User: A lone histidine sits among the arginines and valines of a binding site on CheW, the purine-binding chemotaxis protein from Panacagrimonas. What suits this surface in a 64-residue minibinder?

Target: MSAVVFPKATPEVGRDGDGGRDGDVVRRWIGFELAGQLYGVPILAVQEVLATAEIEPVPGTAHEVLGVINLRGQIVTVIDLRLRLGLSASASAAGPLVVFDGPSETLAARVDRVTHVRRIPDPAIKPAPRSGGAPCAAVLGIVTRDAELMTLLDVPALMR

Starting binder: DSEELAEKLIKYFEQAIEYILDLLFRPAEGGGEDVRITRDTLLAIFDIQDYFERFLRRFAKSQQ

The two are predicted to dock like this:
Amino acid sequence: MSAVVFPKATPEVGRDGDGGRDGDVVRRWIGFELAGQLYGVPILAVQEVLATAEIEPVPGTAHEVLGVINLRGQIVTVIDLRLRLGLSASASAAGPLVVFDGPSETLAARVDRVTHVRRIPDPAIKPAPRSGGAPCAAVLGIVTRDAELMTLLDVPALMR
Amino acid sequence: DSEELAEKLIKYFEQAIEYILDLLFRPAEGGGEDVRITRDTLLAIFDIQDYFERFLRRFAKSQQ
């Protein structure tokens, strides 16, 4: 049995030079949709994705907390990622759970749908526009592909 | 022309991957199978997509 080691929070250098530039930091991202807009997190920040799970509500928690799941003996908090980011609530109460790795705990986030995986060079990431107020702390930046905007999220910030 | 075709094929493949991911995670009423995809599997899907893209672009360049 081989062990696969994934570097935590360490950017990877591009895997080859074909069409790419030597020395650029390139990371692998999983994309998902919230309220008709594309978002992404690094694949290395994701433990797993679940199509569904039985979420047990917990009274007295913050309004974005949907409850907990029992993930192979571990109790994991589940949040509604739309609400965490200040987006409108979904009409559907269903959707996949993206399970994030944190340094001290695990967090699951419900999203509308999982869309794609992409290689994104760090130089392609642009700052999110500011309007004079503080942007959402979880936003790392934006990238545009085929005229479609994708907002890149900082998983540690989502977990605070 | 060959580069244009390669870019179209890459987009079709990306769309197929997106469709499969949507199908795998579509909530199923009344007894759909639970689907769990690990980090290792996500990385494997990424590597397959990345390899296909690089292959097509290199092939298209060789036809010029």

Model: All the structures and outcomes here are computed, and none is measured. The binder is modelled with two helices and a short strand against the target, that strand pairing with the backbone of target Val49. Each trial changes the reference, meaning the best design so far.

User: The first trial changes binder phenylalanines 25 and 46 to tyrosine, and aspartate 47 to proline. What happens?

Model: Predicted affinity decreases sharply, and no reliable complex emerges. In the reference, binder Phe25 lies on a hydrophobic patch around target Val49 and Val114, while Phe46 meets target Arg28 and Val117 through Arg119. Binder Asp47 has no lasting contact. Buried hydroxyls could be costly, and proline could disrupt the second helix, but these effects cannot be separated.

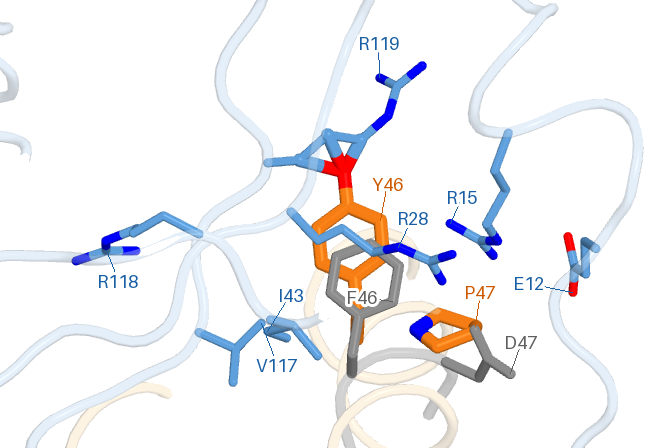
Phenylalanine 46 to tyrosine and aspartate 47 to proline near target Arg28 and Val117 to Arg119, with old side chains gray, new ones orange and target residues blue. Throughout, dashed lines are the polar contacts of just the one model drawn; only those that persist from model to model count as bonds in the text.

User: What about isoleucine 48 to glutamate?

Model: It ranks lower. Neither side chain holds on to the target, yet binder Leu21 loses target Val114 and binder Leu42 loses target Val46. The isoleucine may support the binder's own fold, a job poorly suited to a charged group.

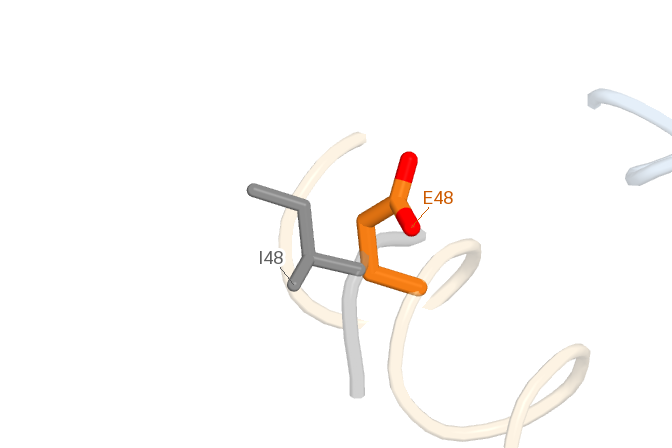
Isoleucine 48 to glutamate, with no target residue close enough to draw.

User: And phenylalanine 25 to isoleucine?

Model: Predicted affinity is about level, so the reference stays. The pose shifts, and isoleucine keeps target Val49, Ala51, Pro96 and Val114 while giving up Leu50. This patch apparently does not require an aromatic ring.

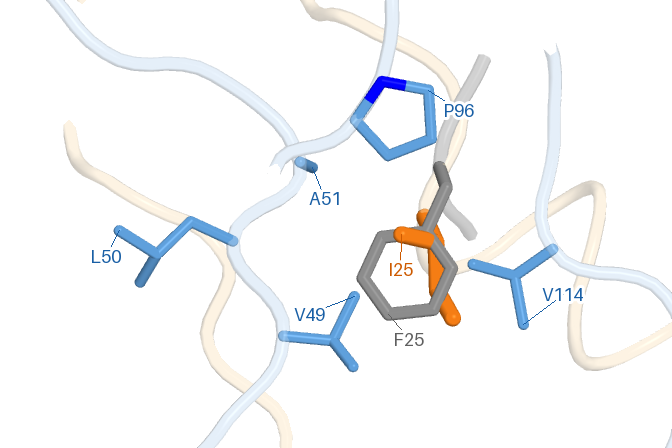
Phenylalanine 25 to isoleucine beside target Val49, Leu50, Ala51, Pro96 and Val114.

User: How does glutamate 18 to asparagine fare?

Model: It ranks about the same and is not kept. On the first helix, the glutamate forms a salt bridge with target Arg113 and touches Thr115. In a shifted pose, asparagine instead meets target His116 and hydrogen bonds to the Val117 backbone, which may offset the lost charge pair.

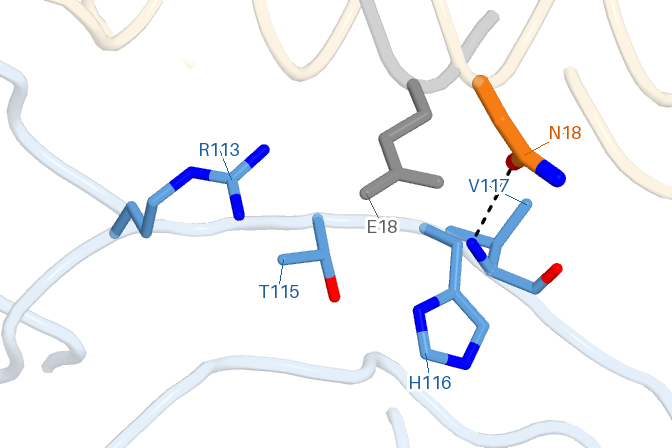
Glutamate 18 to asparagine with target Arg113, Thr115, His116 and Val117.

User: Suppose phenylalanine 25 goes to valine, arginine 39 to isoleucine and aspartate 47 to glutamine?

Model: The design underperforms badly in silico, with no dependable pose. In the reference, binder Arg39 forms a salt bridge with target Asp101 and hydrogen bonds to the backbones of Val46 and Gln47. Isoleucine cannot supply that charge, and valine may underfill the patch at binder position 25, though no single change can be blamed.

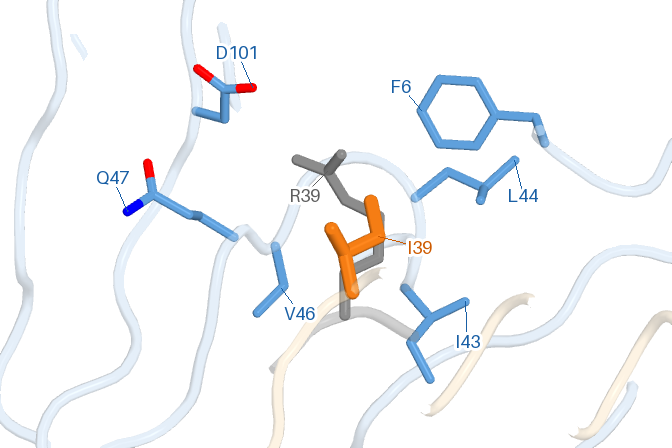
Arginine 39 to isoleucine among target Ile43, Leu44, Val46, Gln47 and Asp101.

User: What does phenylalanine 25 to leucine do?

Model: Predicted affinity increases, and this design becomes the reference. Leucine retains target Val49, Ala51 and Val114 but lets go of Leu50 and Pro96, while binder Asp34 picks up target Thr52. Since isoleucine only ties with phenylalanine, leucine's particular shape or its greater comfort in a helix may matter. The contacts alone do not explain the gain.

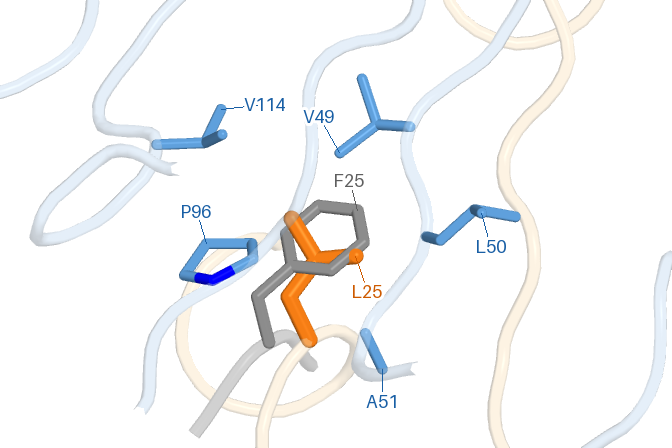
Phenylalanine 25 to leucine against target Val49, Leu50, Ala51, Pro96 and Val114.

User: With Leu25 in the binder, what comes of glutamate 18 to asparagine?

Model: The predicted effect is again neutral, and the glutamate stays. The same exchange occurs, with target Arg113 and Thr115 given up for His116 and the Val117 backbone. That salt bridge seems replaceable in both backgrounds.

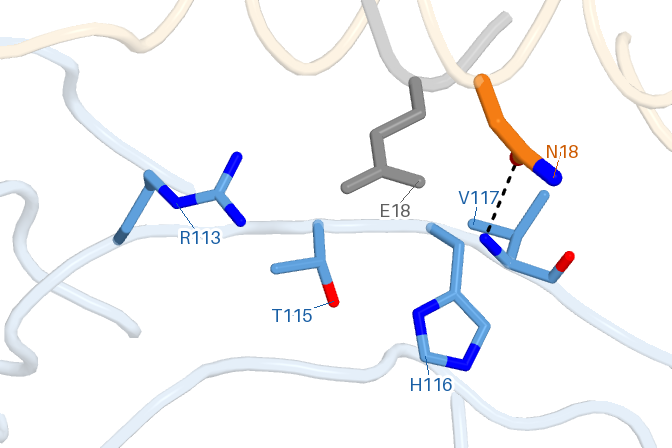
Glutamate 18 to asparagine near target Arg113 and Thr115 to Val117.

User: And isoleucine 37 to methionine, in the binder's strand?

Model: The ranking barely moves, so the reference stands. Both residues pair with target Val49 through a backbone hydrogen bond, which probably explains why the side chain can vary.

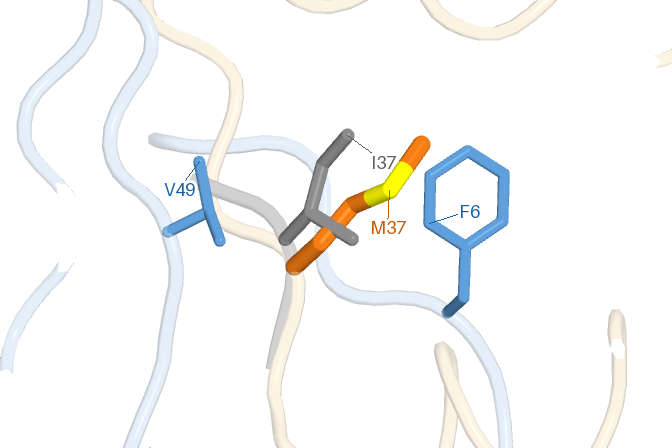
Isoleucine 37 to methionine near target Phe6 and Val49.

User: How about valine 35 to alanine, leucine 43 to asparagine and phenylalanine 46 to leucine together?

Model: This design outperforms the reference in silico and replaces it, carrying all three changes forward. Binder Ala35 preserves the backbone bond to target Ala51. Where binder Leu43 rests against target Arg28, Ile43 and Leu44, asparagine hydrogen bonds to Arg28. Binder Leu46 keeps the phenylalanine's partners, target Arg28 and Val117 through Arg119.

New salt bridges also join binder Asp47 to target Arg28 and binder Asp50 to target Arg15. A more polar, less bulky helix face may suit these arginines, but the credit belongs to the set.

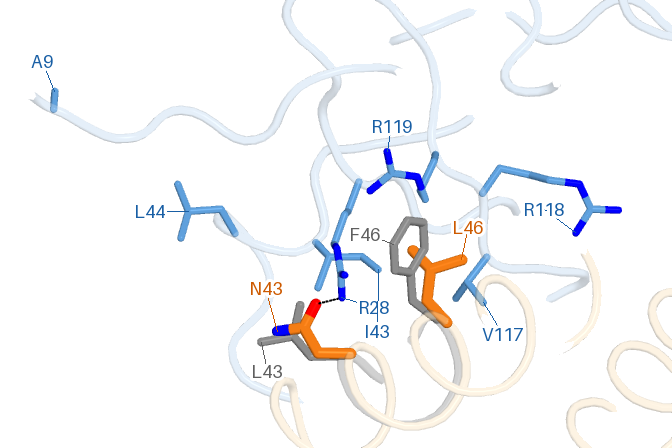
Phenylalanine 46 to leucine and leucine 43 to asparagine near target Arg28, Ile43, Leu44 and Val117 to Arg119.

User: What follows from isoleucine 20 to arginine, aspartate 22 to alanine and glycine 31 to alanine?

Model: By the model, it is less likely to bind. Binder Asp22 touches target Arg113, and alanine does not. Binder Glu18 also leaves that arginine for target Arg118. Positions 20 and 31 make no stable target contact before or after. Removing an acid and adding a base may be unfavorable against this arginine-rich site, or losing Ile20 may unsettle the binder's fold.

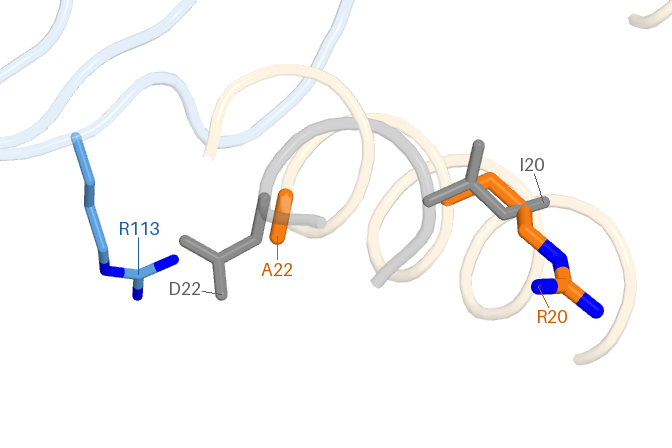
Aspartate 22 to alanine and isoleucine 20 to arginine, with target Arg113.

User: And aspartate 34 to leucine, arginine 39 to proline and asparagine 43 to serine?

Model: The predicted effect is negative. Proline at binder position 39 merely touches target Gln47, without the arginine's salt bridge to Asp101 or hydrogen bonds to the target backbone. Binder Ser43 keeps only a backbone bond to target Arg28, and position 34 moves from target Ala51 to Ala53. The arginine's lost network is a plausible cause, although this trial does not isolate it.

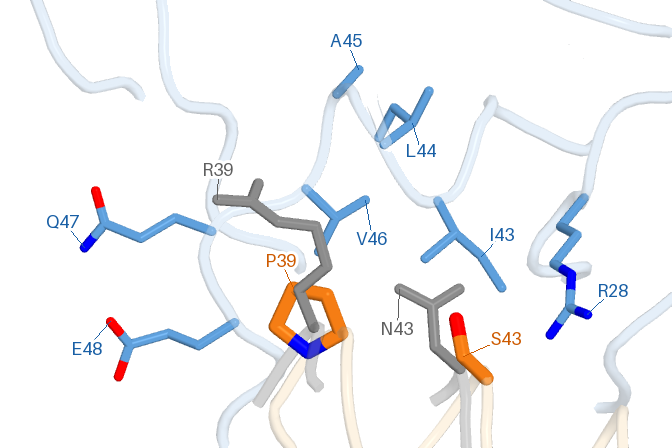
Arginine 39 to proline and asparagine 43 to serine beside target Arg28 and Ile43 to Glu48.

User: What about leucine 21 to methionine, leucine 25 to tryptophan and alanine 35 to arginine?

Model: It ranks far lower, and the pose shifts. Binder Met21 adds target Val117 to the existing His116 contact, and Arg35 keeps the backbone bond to target Ala51. Binder Trp25 holds target Val49 and Val114 but loses Ala51. Its bulk may displace the first helix, whose Glu18 switches from target Arg113 to Arg118, but the other changes could contribute.

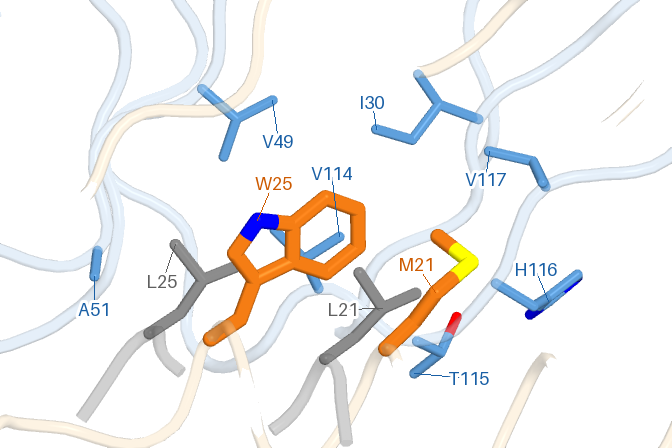
Leucine 25 to tryptophan and leucine 21 to methionine near target Val49, Ala51 and Val114 to Val117.

User: Does glutamate 33 to proline matter?

Model: Predicted affinity is essentially unchanged, and the change is not adopted. Neither residue engages the target, and this binder loop seems to accommodate proline.

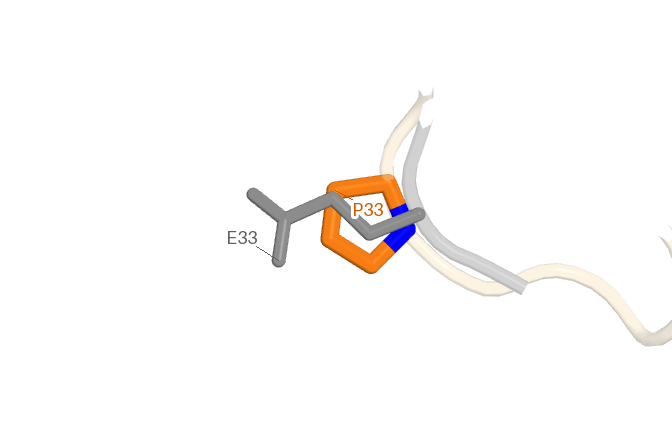
Glutamate 33 to proline, with no target residue within drawing range.

User: And glycine 31 to alanine by itself?

Model: It ties with the reference, which stays. This loop position remains free of lasting target contacts. That suggests the earlier decline, when it accompanied changes at binder positions 20 and 22, stems mainly from one or both of those.

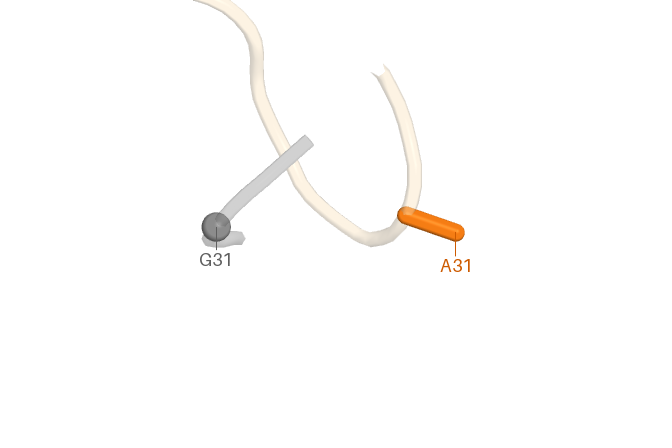
Glycine 31 to alanine, with the old binder laid onto the new pose and no target residue near enough to show.

User: What happens with threonine 41 to aspartate?

Model: The predicted effect is negligible, so threonine remains. Neither residue has a regular partner on the target, although binder Arg39 loses its packing against target Leu44. Extra negative charge apparently offers little without a base to pair with.

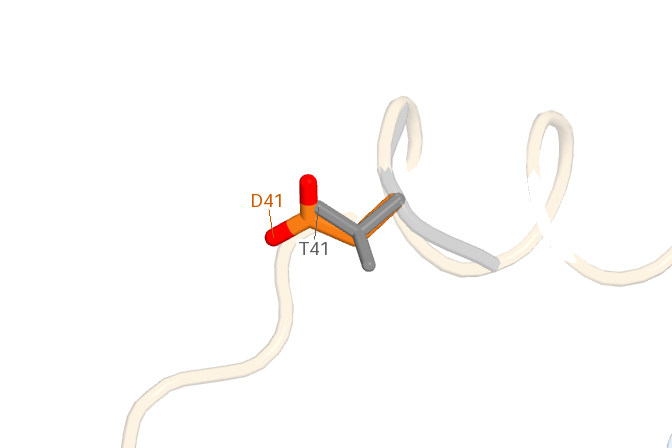
Threonine 41 to aspartate, with no target residue nearby to draw.

User: And leucine 46 to isoleucine?

Model: The two rank about equally, and leucine is retained. Isoleucine keeps target Arg28, Val117 and Arg119, trading Arg118 for Ile43. Either shape seems able to cover the valine and the nonpolar stems of the arginines.

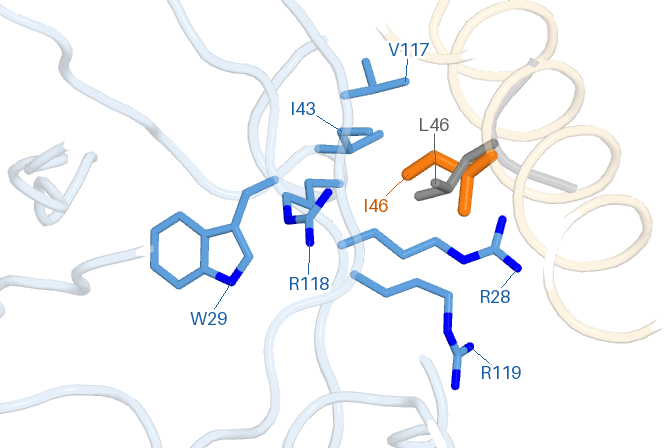
Leucine 46 to isoleucine among target Arg28, Ile43 and Val117 to Arg119.

User: Which design comes out best overall?

Model: The one combining phenylalanine 25 to leucine, valine 35 to alanine, leucine 43 to asparagine and phenylalanine 46 to leucine. It ranks far above the start, with a confidently predicted interface.

Final binder: DSEELAEKLIKYFEQAIEYILDLLLRPAEGGGEDARITRDTLNAILDIQDYFERFLRRFAKSQQ

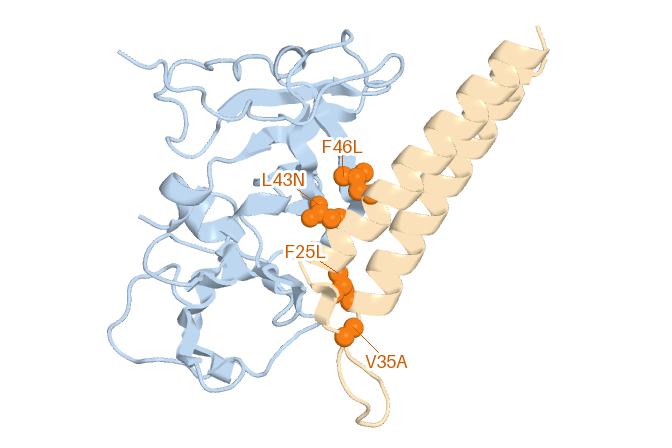
The final complex, with the target pale blue, the binder pale orange and side chains that differ from the start as orange spheres.

User: So what does this target want from a binder?

Model: The predictions favor medium-sized aliphatic side chains surrounded by polar partners. Leucine does best at binder position 25, over target Val49, Ala51 and Val114, and either leucine or isoleucine serves at 46, beside target Val117. Binder positions 35 and 37 pair with the target through their backbones and allow some side-chain variety.

The favored design keeps binder Arg39 against target Asp101 and places Asn43 and Asp47 at target Arg28. Binder Glu14, Asp22 and Asp50 meet other target arginines, while position 18 accepts glutamate or asparagine.

The predictions argue against glutamate at binder position 48, even though it makes no steady target contact. On weaker evidence from combined changes, they also disfavor replacing binder Arg39, pairing Arg20 with Ala22, and placing tryptophan, tyrosine or valine at 25 or proline in the second helix.